The target was the transcription and mRNA export factor ENY2 from flowering plants (Mesangiospermae).

Target sequence: MKPKASVNRPPTPDVVENVPEREPTLQELINIKLIETGEKERLMELLRERLVDCGWKDEMETLCRAVVKKKGRNNVTVDELVHVITPKGRVSIPDSVKAELLQRIRTFLVSAAL

Starting minibinder sequence: MEEKEVEKIVDNLIYFIVLIVVIIFLYLIVIKRKKASKEDAKFILKLAKEVKKEDFTEKEFKKWLKDYGIESEEEFERKLEEKIKKQ

Predicted structure:
């Protein structure tokens, strides 16, 4: 059995199989509160809206087409595409969008007395 | 104090959205390939299943599918399954 102490990798640790719960970490408590109140769903909606509005969706399409063109359309495996494109997509998220999500959660925590 | 935890939560949200979008682009690529391997289609289905382990993530997945002109999750799965069968 593995401890969950440092697992912040996808998939998210808020759906935990085969890991005994001892004491929830602060991150786990915040995540549970976000889920129970519906705030996590609202944050995901906000993220989607901002990424569409700022052109990130279009940038991702351009990135994917460029990688496929460079490697050859029939020569690139899906596994290779995932590993090349995912990190690039993550770094291309505008800092302003990330800051907005952070502030939204901070505001939520203040109102929830956390 | 909680700033580190909040940053990790935001990073996870970003990762899931990015992964959803990547899955959809992989689907669009595979559907248009003449020689798409069934291994590629199986991988996309597996990856989509991993992402959809939570209900709210499945809701976001469905919304992103519609943003890319894919009418339903059923269409997504059906087209990939057709590639797996290759009749």
């Amino acid at each position: 059995m593995k401890p969950k102490a440092s697992v912040n990798r996808p998939p998210t640790p808020d759906v935990v199989e085969n890991v005994p719960e001892r004491e929830p970490t602060l991150q786990e408590l915040i995540n549970i509160k976000l889920i129970e109140t519906g705030e996590k769903e609202r944050l995901m909606e906000l993220l989607r809206e901002r990424l569409v509005d700022c052109g990130w969706k279009d940038e991702m399409e351009t990135l994917c087409r460029a990688v496929v063109k460079k490697k050859g359309r029939n020569n690139v495996t899906v596994d290779e595409l995932v590993h090349v494109i995912t990190p690039k997509g993550r770094v291309s998220i505008p800092d302003s969008v990330k800051a907005e999500l952070l502030q939204r959660i901070r505001t939520f925590l203040v109102s929830a007395a956390l | 104090m909680e700033e580190k935890e909040v940053e990790k939560i935001v990073d996870n949200l970003i990762y899931f959205i990015v992964l959803i979008v990547v899955i959809i682009f992989l689907y669009l690529i595979v559907i248009k390939r003449k020689k798409a391997s069934k291994e590629d289609a199986k991988f996309i289905l597996k990856l989509a299943k991993e992402v959809k382990k939570e209900d709210f993530t499945e809701k976001e997945f469905k919304k992103w599918l519609k943003d890319y002109g894919i009418e339903s999750e059923e269409e997504f799965e059906r087209k990939l399954e057709e590639k797996i069968k290759k009749q």

All structures and binding effects described here came from a prediction model, not from laboratory measurement.

The first variant combined L13I, F56W and E60R. All three original binder residues touched target M44; L13 also met K40 and L43, F56 met K40, and E60 lay near the like-charged E45. Predicted affinity decreased, and the starting design remained the incumbent. R60 formed a salt bridge with target E45 and W56 reached I35, but I13 lost M44. Poorer packing by the β-branched isoleucine may have outweighed the gains, although no substitution was isolated.

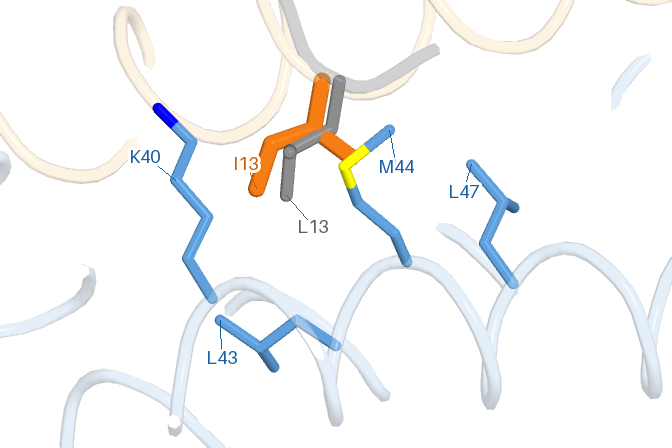
Binder L13I beside target K40, L43, M44 and L47, with the old side chain gray, the new one orange and target residues blue. Here and below, any dashes link polar atoms that lie close in one sampled model; some don't hold up in repeat predictions, and the text doesn't count them.

E54H altered a binder loop residue that only grazed target K40. Predicted affinity held steady, and the substitution was dropped. The histidine found no lasting contact, suggesting a peripheral position.

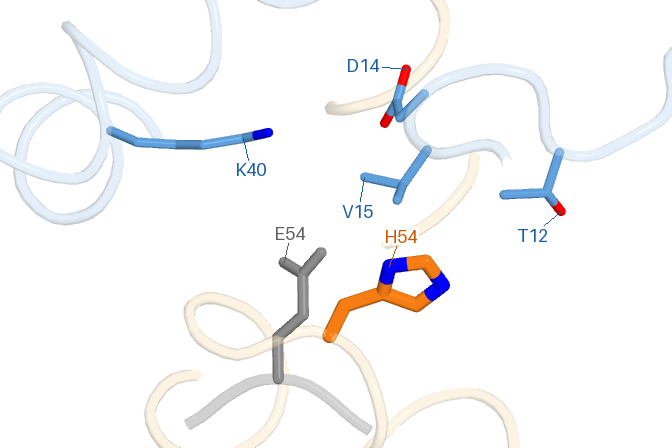
Binder E54H with target T12, D14, V15 and K40.

Next came I9L, F25H and R33Y. In binder helix 1, I9 lay against target Q27, I30 and L34, and F25 against M60, E61 and C64; loop residue R33 hydrogen-bonded to the target backbone at R73 and V76. With predicted affinity essentially unchanged, the incumbent stayed. H25 kept the same partners, L9 retained only I30, and Y33 disengaged. New contacts elsewhere, including a salt bridge from binder K63 to target E41, may have compensated.

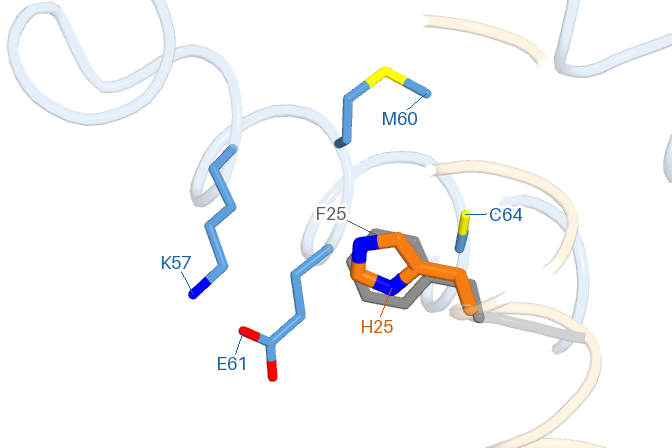
Binder F25H among target K57, M60, E61 and C64.

N12Y, V18T and R33K replaced an asparagine that brushed target Q27, a helix 1 valine seated against target W56, T86, G89 and R90, and the backbone-binding arginine. The variant matched the incumbent in predicted affinity and was set aside. Neither Y12 nor K33 engaged steadily, whereas T18 preserved the valine's contacts, probably through its similar shape.

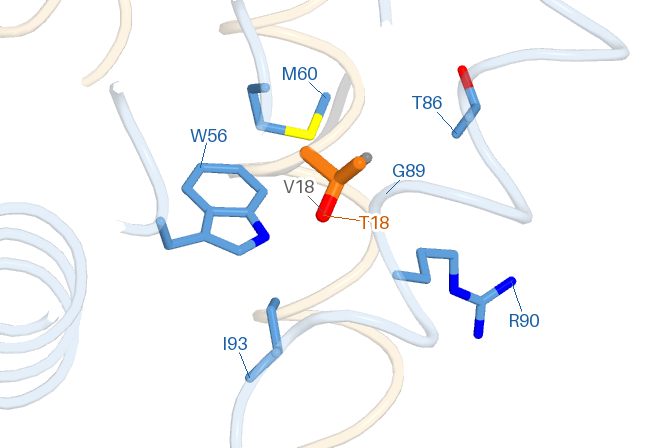
Binder V18T with target W56, T86, G89 and R90.

E5K reversed a charge early in helix 1, beside target L26 and Q27. Predicted affinity scarcely moved, so E5 stayed. The lysine touched only Q27, and binder D11 lost its salt bridge to target K98, apparently at little cost.

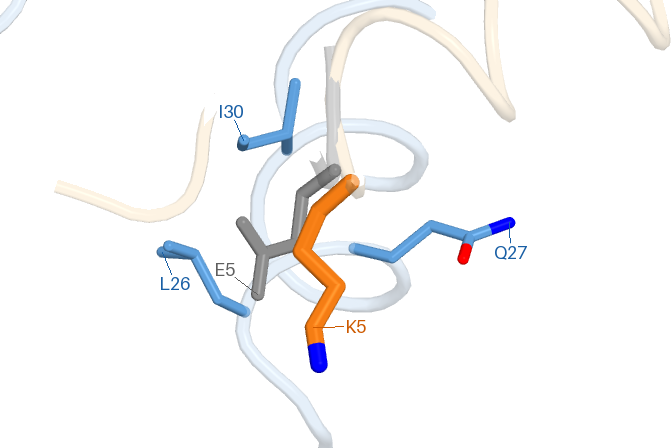
Binder E5K near target L26, Q27 and I30.

F25L exchanged the aromatic ring resting on target M60, E61 and C64 for a smaller aliphatic group. Predicted affinity increased, making this variant the incumbent. L25 had the same neighbors, and binder R33 lost its backbone hydrogen bonds, so the contacts alone did not explain the gain. Leucine may have fitted this patch better than the flat rings of phenylalanine or histidine.

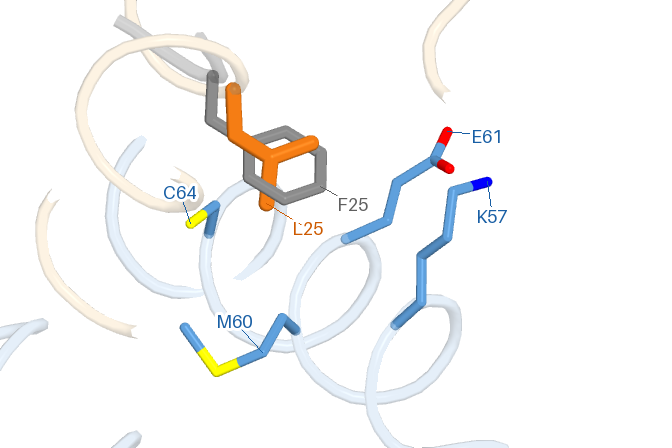
Binder F25L against target K57, M60, E61 and C64.

On that background, E7Y, Y15W and V18P changed helix 1, where E7 touched target L102, Y15 touched T86 and R90, and V18 occupied the site by W56. No clear shift in predicted affinity followed, and none was retained. Y7 kept L102, W15 made a backbone hydrogen bond with target R90, and P18 traded target T86 for I93. The added bond may have offset proline's tendency to strain helices and the loss of binder D11's salt bridge.

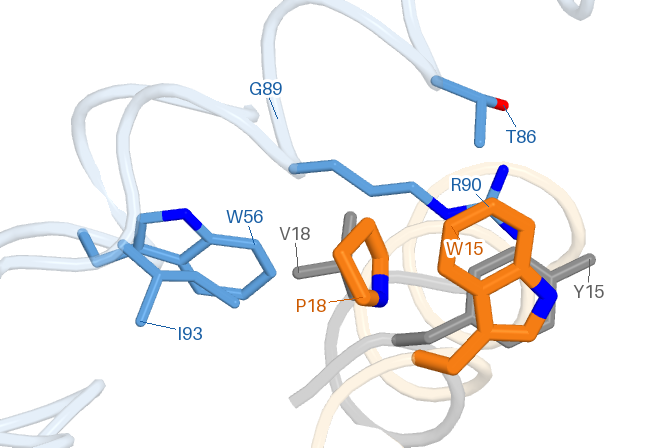
Binder V18P and Y15W with target W56, T86, G89, R90 and I93.

K35G, F43Y and E60V came together. Loop residue K35 had no stable partner, F43 in helix 2 lay on target V78 and D79, and E60 in helix 3 touched target M44 and paired with R48, close to E45. Predicted affinity increased, and all three entered the incumbent. Y43 hydrogen-bonded to target D79 and reached V82, V60 nestled against target M44 and R48, and G35 remained unengaged. The new hydroxyl and relief of repulsion from E45 were plausible contributors, but could not be separated.

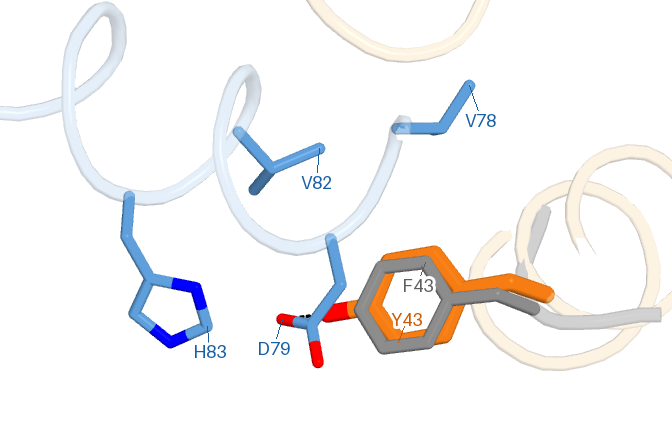
Binder F43Y beside target V78, D79, V82 and H83.

L13M lengthened the side chain contacting target K40, L43 and M44. It left predicted affinity level and was not adopted. Methionine kept all three partners, including the M44 that isoleucine had lost, consistent with a flexible hydrophobic chain standing in for leucine.

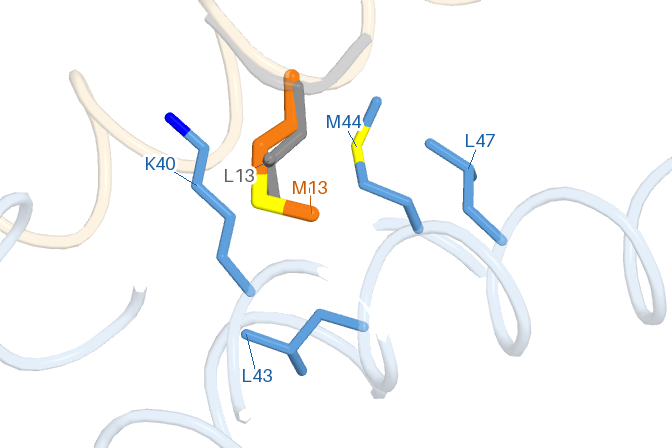
Binder L13M among target K40, L43, M44 and L47.

Another variant carried I17V, V22L and L47F. Binder I17 touched target M44, L47 and W56, binder V22 touched V82 and I85, and the binder's own L47, in helix 2, touched V82. Predicted affinity decreased, so the incumbent stood. L22 kept its neighbors, but V17 no longer reached W56, F47 lost steady contact, and binder L26 parted from target V82. Thinner hydrophobic packing was the likely cause, though no single substitution could be blamed.

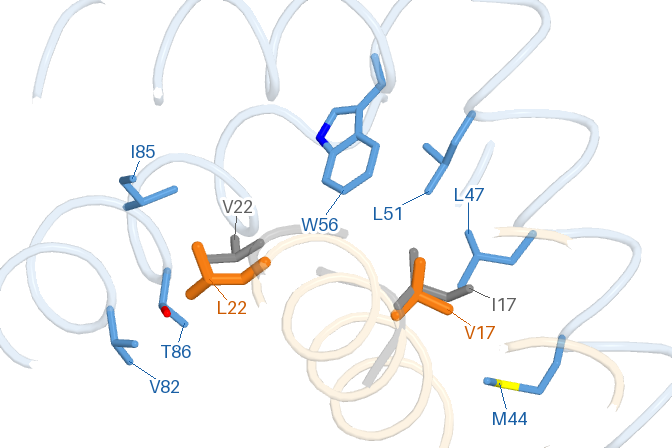
Binder V22L and I17V with target M44, L47, W56, V82 and I85.

V30F enlarged a residue late in helix 1 that leaned on target V78. Predicted affinity was comparable, and valine was kept. The ring additionally reached target V68 and L81, so broader contact here brought no evident benefit.

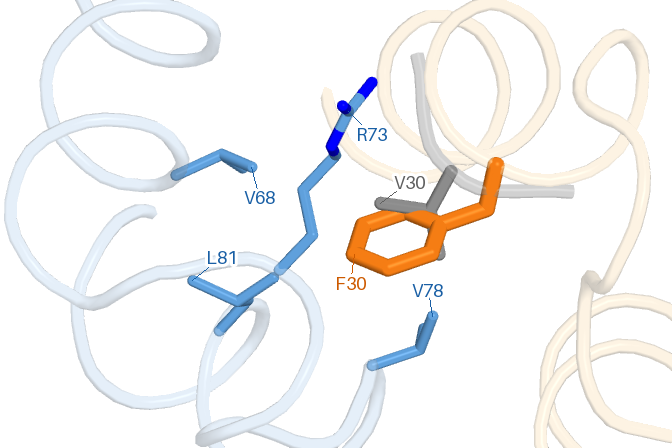
Binder V30F near target V68, R73, V78 and L81.

I17Y, I24L and R33S followed. I17 sat against target M44, L47 and W56, I24 had no regular target contact, and R33 now rested on target R73, near the likewise positive R65. A decrease in predicted affinity ruled the variant out. Y17 gained target R48 and L51 but lost W56, as did binder W64, while L24 and S33 made no stable contact. Disturbed packing around W56 was one possible explanation.

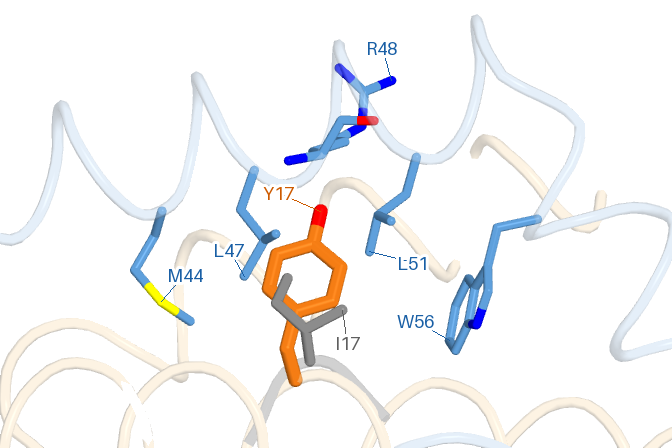
Binder I17Y with target M44, L47, R48, L51 and W56.

E5T removed the charge beside target L26 and Q27. It made no appreciable difference to predicted affinity and was discarded. Threonine held both contacts, suggesting that they did not require an acid.

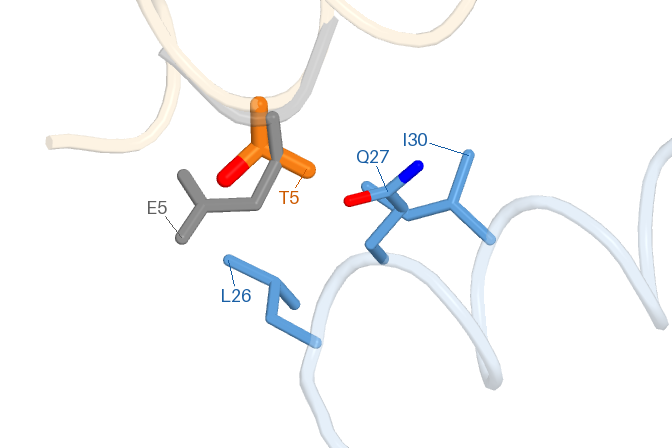
Binder E5T beside target L26, Q27 and I30.

I17Y was then combined with V6I and W64E. V6 touched target L102 and I105, I17 met M44, L47 and W56, and W64 in helix 3 covered target R48, V52, W56 and K57. Predicted affinity stayed about the same, leaving the incumbent in place. I6 kept its partners, E64 formed salt bridges with R48 and K57, and Y17 reached target R48 and L51 while retaining W56. Removing the bulky tryptophan may have made room for tyrosine, or the new charge pairs may have offset its cost.

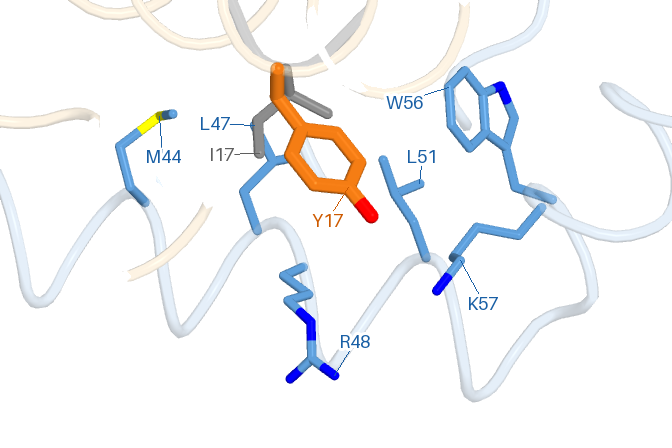
Binder I17Y amid target M44, L47, R48, L51, W56 and K57.

D67E extended a helix 3 acid that paired with target R48 and touched K57. Predicted affinity was little altered, and D67 remained. Glutamate preserved both interactions and added target V52, so either acid appeared adequate.

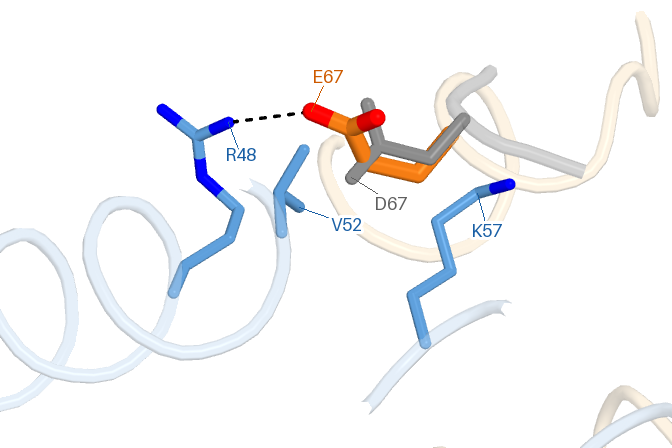
Binder D67E with target R48, V52 and K57.

V6I, R33P and W64E changed the residues lying against target L102 and I105, against R73, and across the patch from R48 to K57, respectively. Predicted affinity neither rose nor fell appreciably, and the variant was not kept. I6 added target R106, P33 only skimmed R73, and E64 again bridged R48 and K57. Charge pairing seemed able to replace the tryptophan's packing.

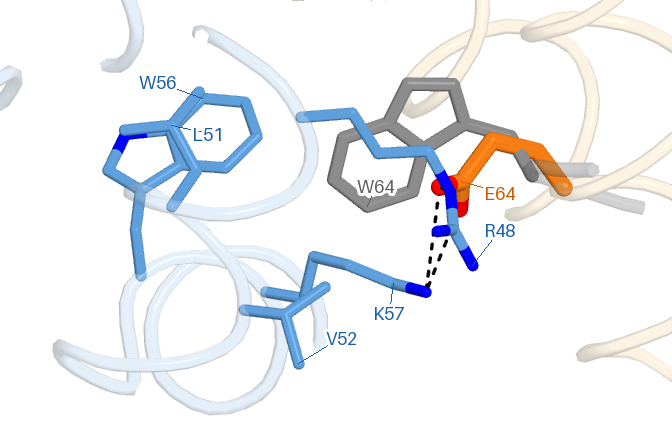
Binder W64E near target R48, V52, W56 and K57.

E5D shortened the acid next to target L26 and Q27. The incumbent was retained, as predicted affinity remained flat. Aspartate kept both contacts, which, alongside the lysine and threonine results, pointed to a permissive position.

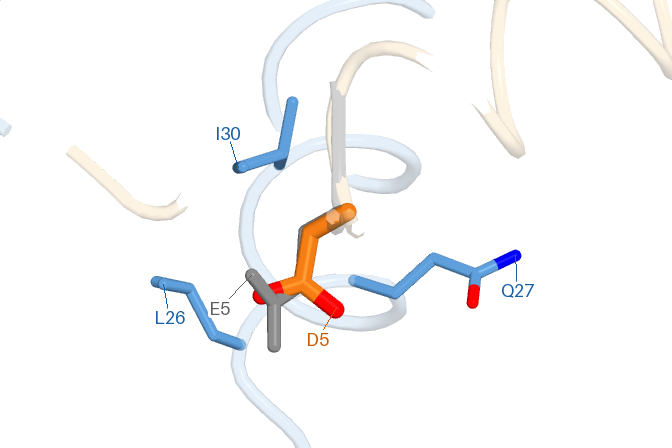
Binder E5D with target L26, Q27 and I30.

The best design overall carried F25L, K35G, F43Y and E60V. Its predicted affinity had increased greatly over the start, and its interface was modelled with confidence.

Final sequence: MEEKEVEKIVDNLIYFIVLIVVIILLYLIVIKRKGASKEDAKYILKLAKEVKKEDFTEKVFKKWLKDYGIESEEEFERKLEEKIKKQ

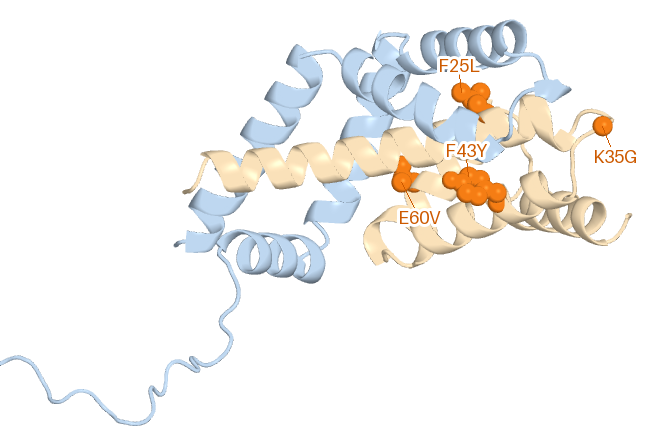
The final complex, with the target pale blue, the binder pale orange and side chains differing from the start as orange spheres.

Taken together, the predictions favored a long hydrophobic face on binder helix 1: V6 and V10 at target L102, leucine or methionine at position 13 against target M44, I17, V18 and V21 around target W56, and V22 and L26 at target V82. Leucine at position 25, facing target M60, E61 and C64, was the only individually demonstrated gain. On the supporting helices, the favored combination placed a hydrogen-bonding tyrosine at 43 by target D79 and a small nonpolar residue at 60 by target M44 and R48, together with glycine at loop position 35. Either acid at 67 paired with target R48, and position 64 accommodated tryptophan or glutamate in the combinations tried.

Binder positions 5, 30 and 54 tolerated change without predicted benefit. The combinations to avoid were those that pulled binder position 13 away from target M44, or position 17 away from target W56, or that loosened packing around target V82; new contacts elsewhere did not restore their predicted affinity.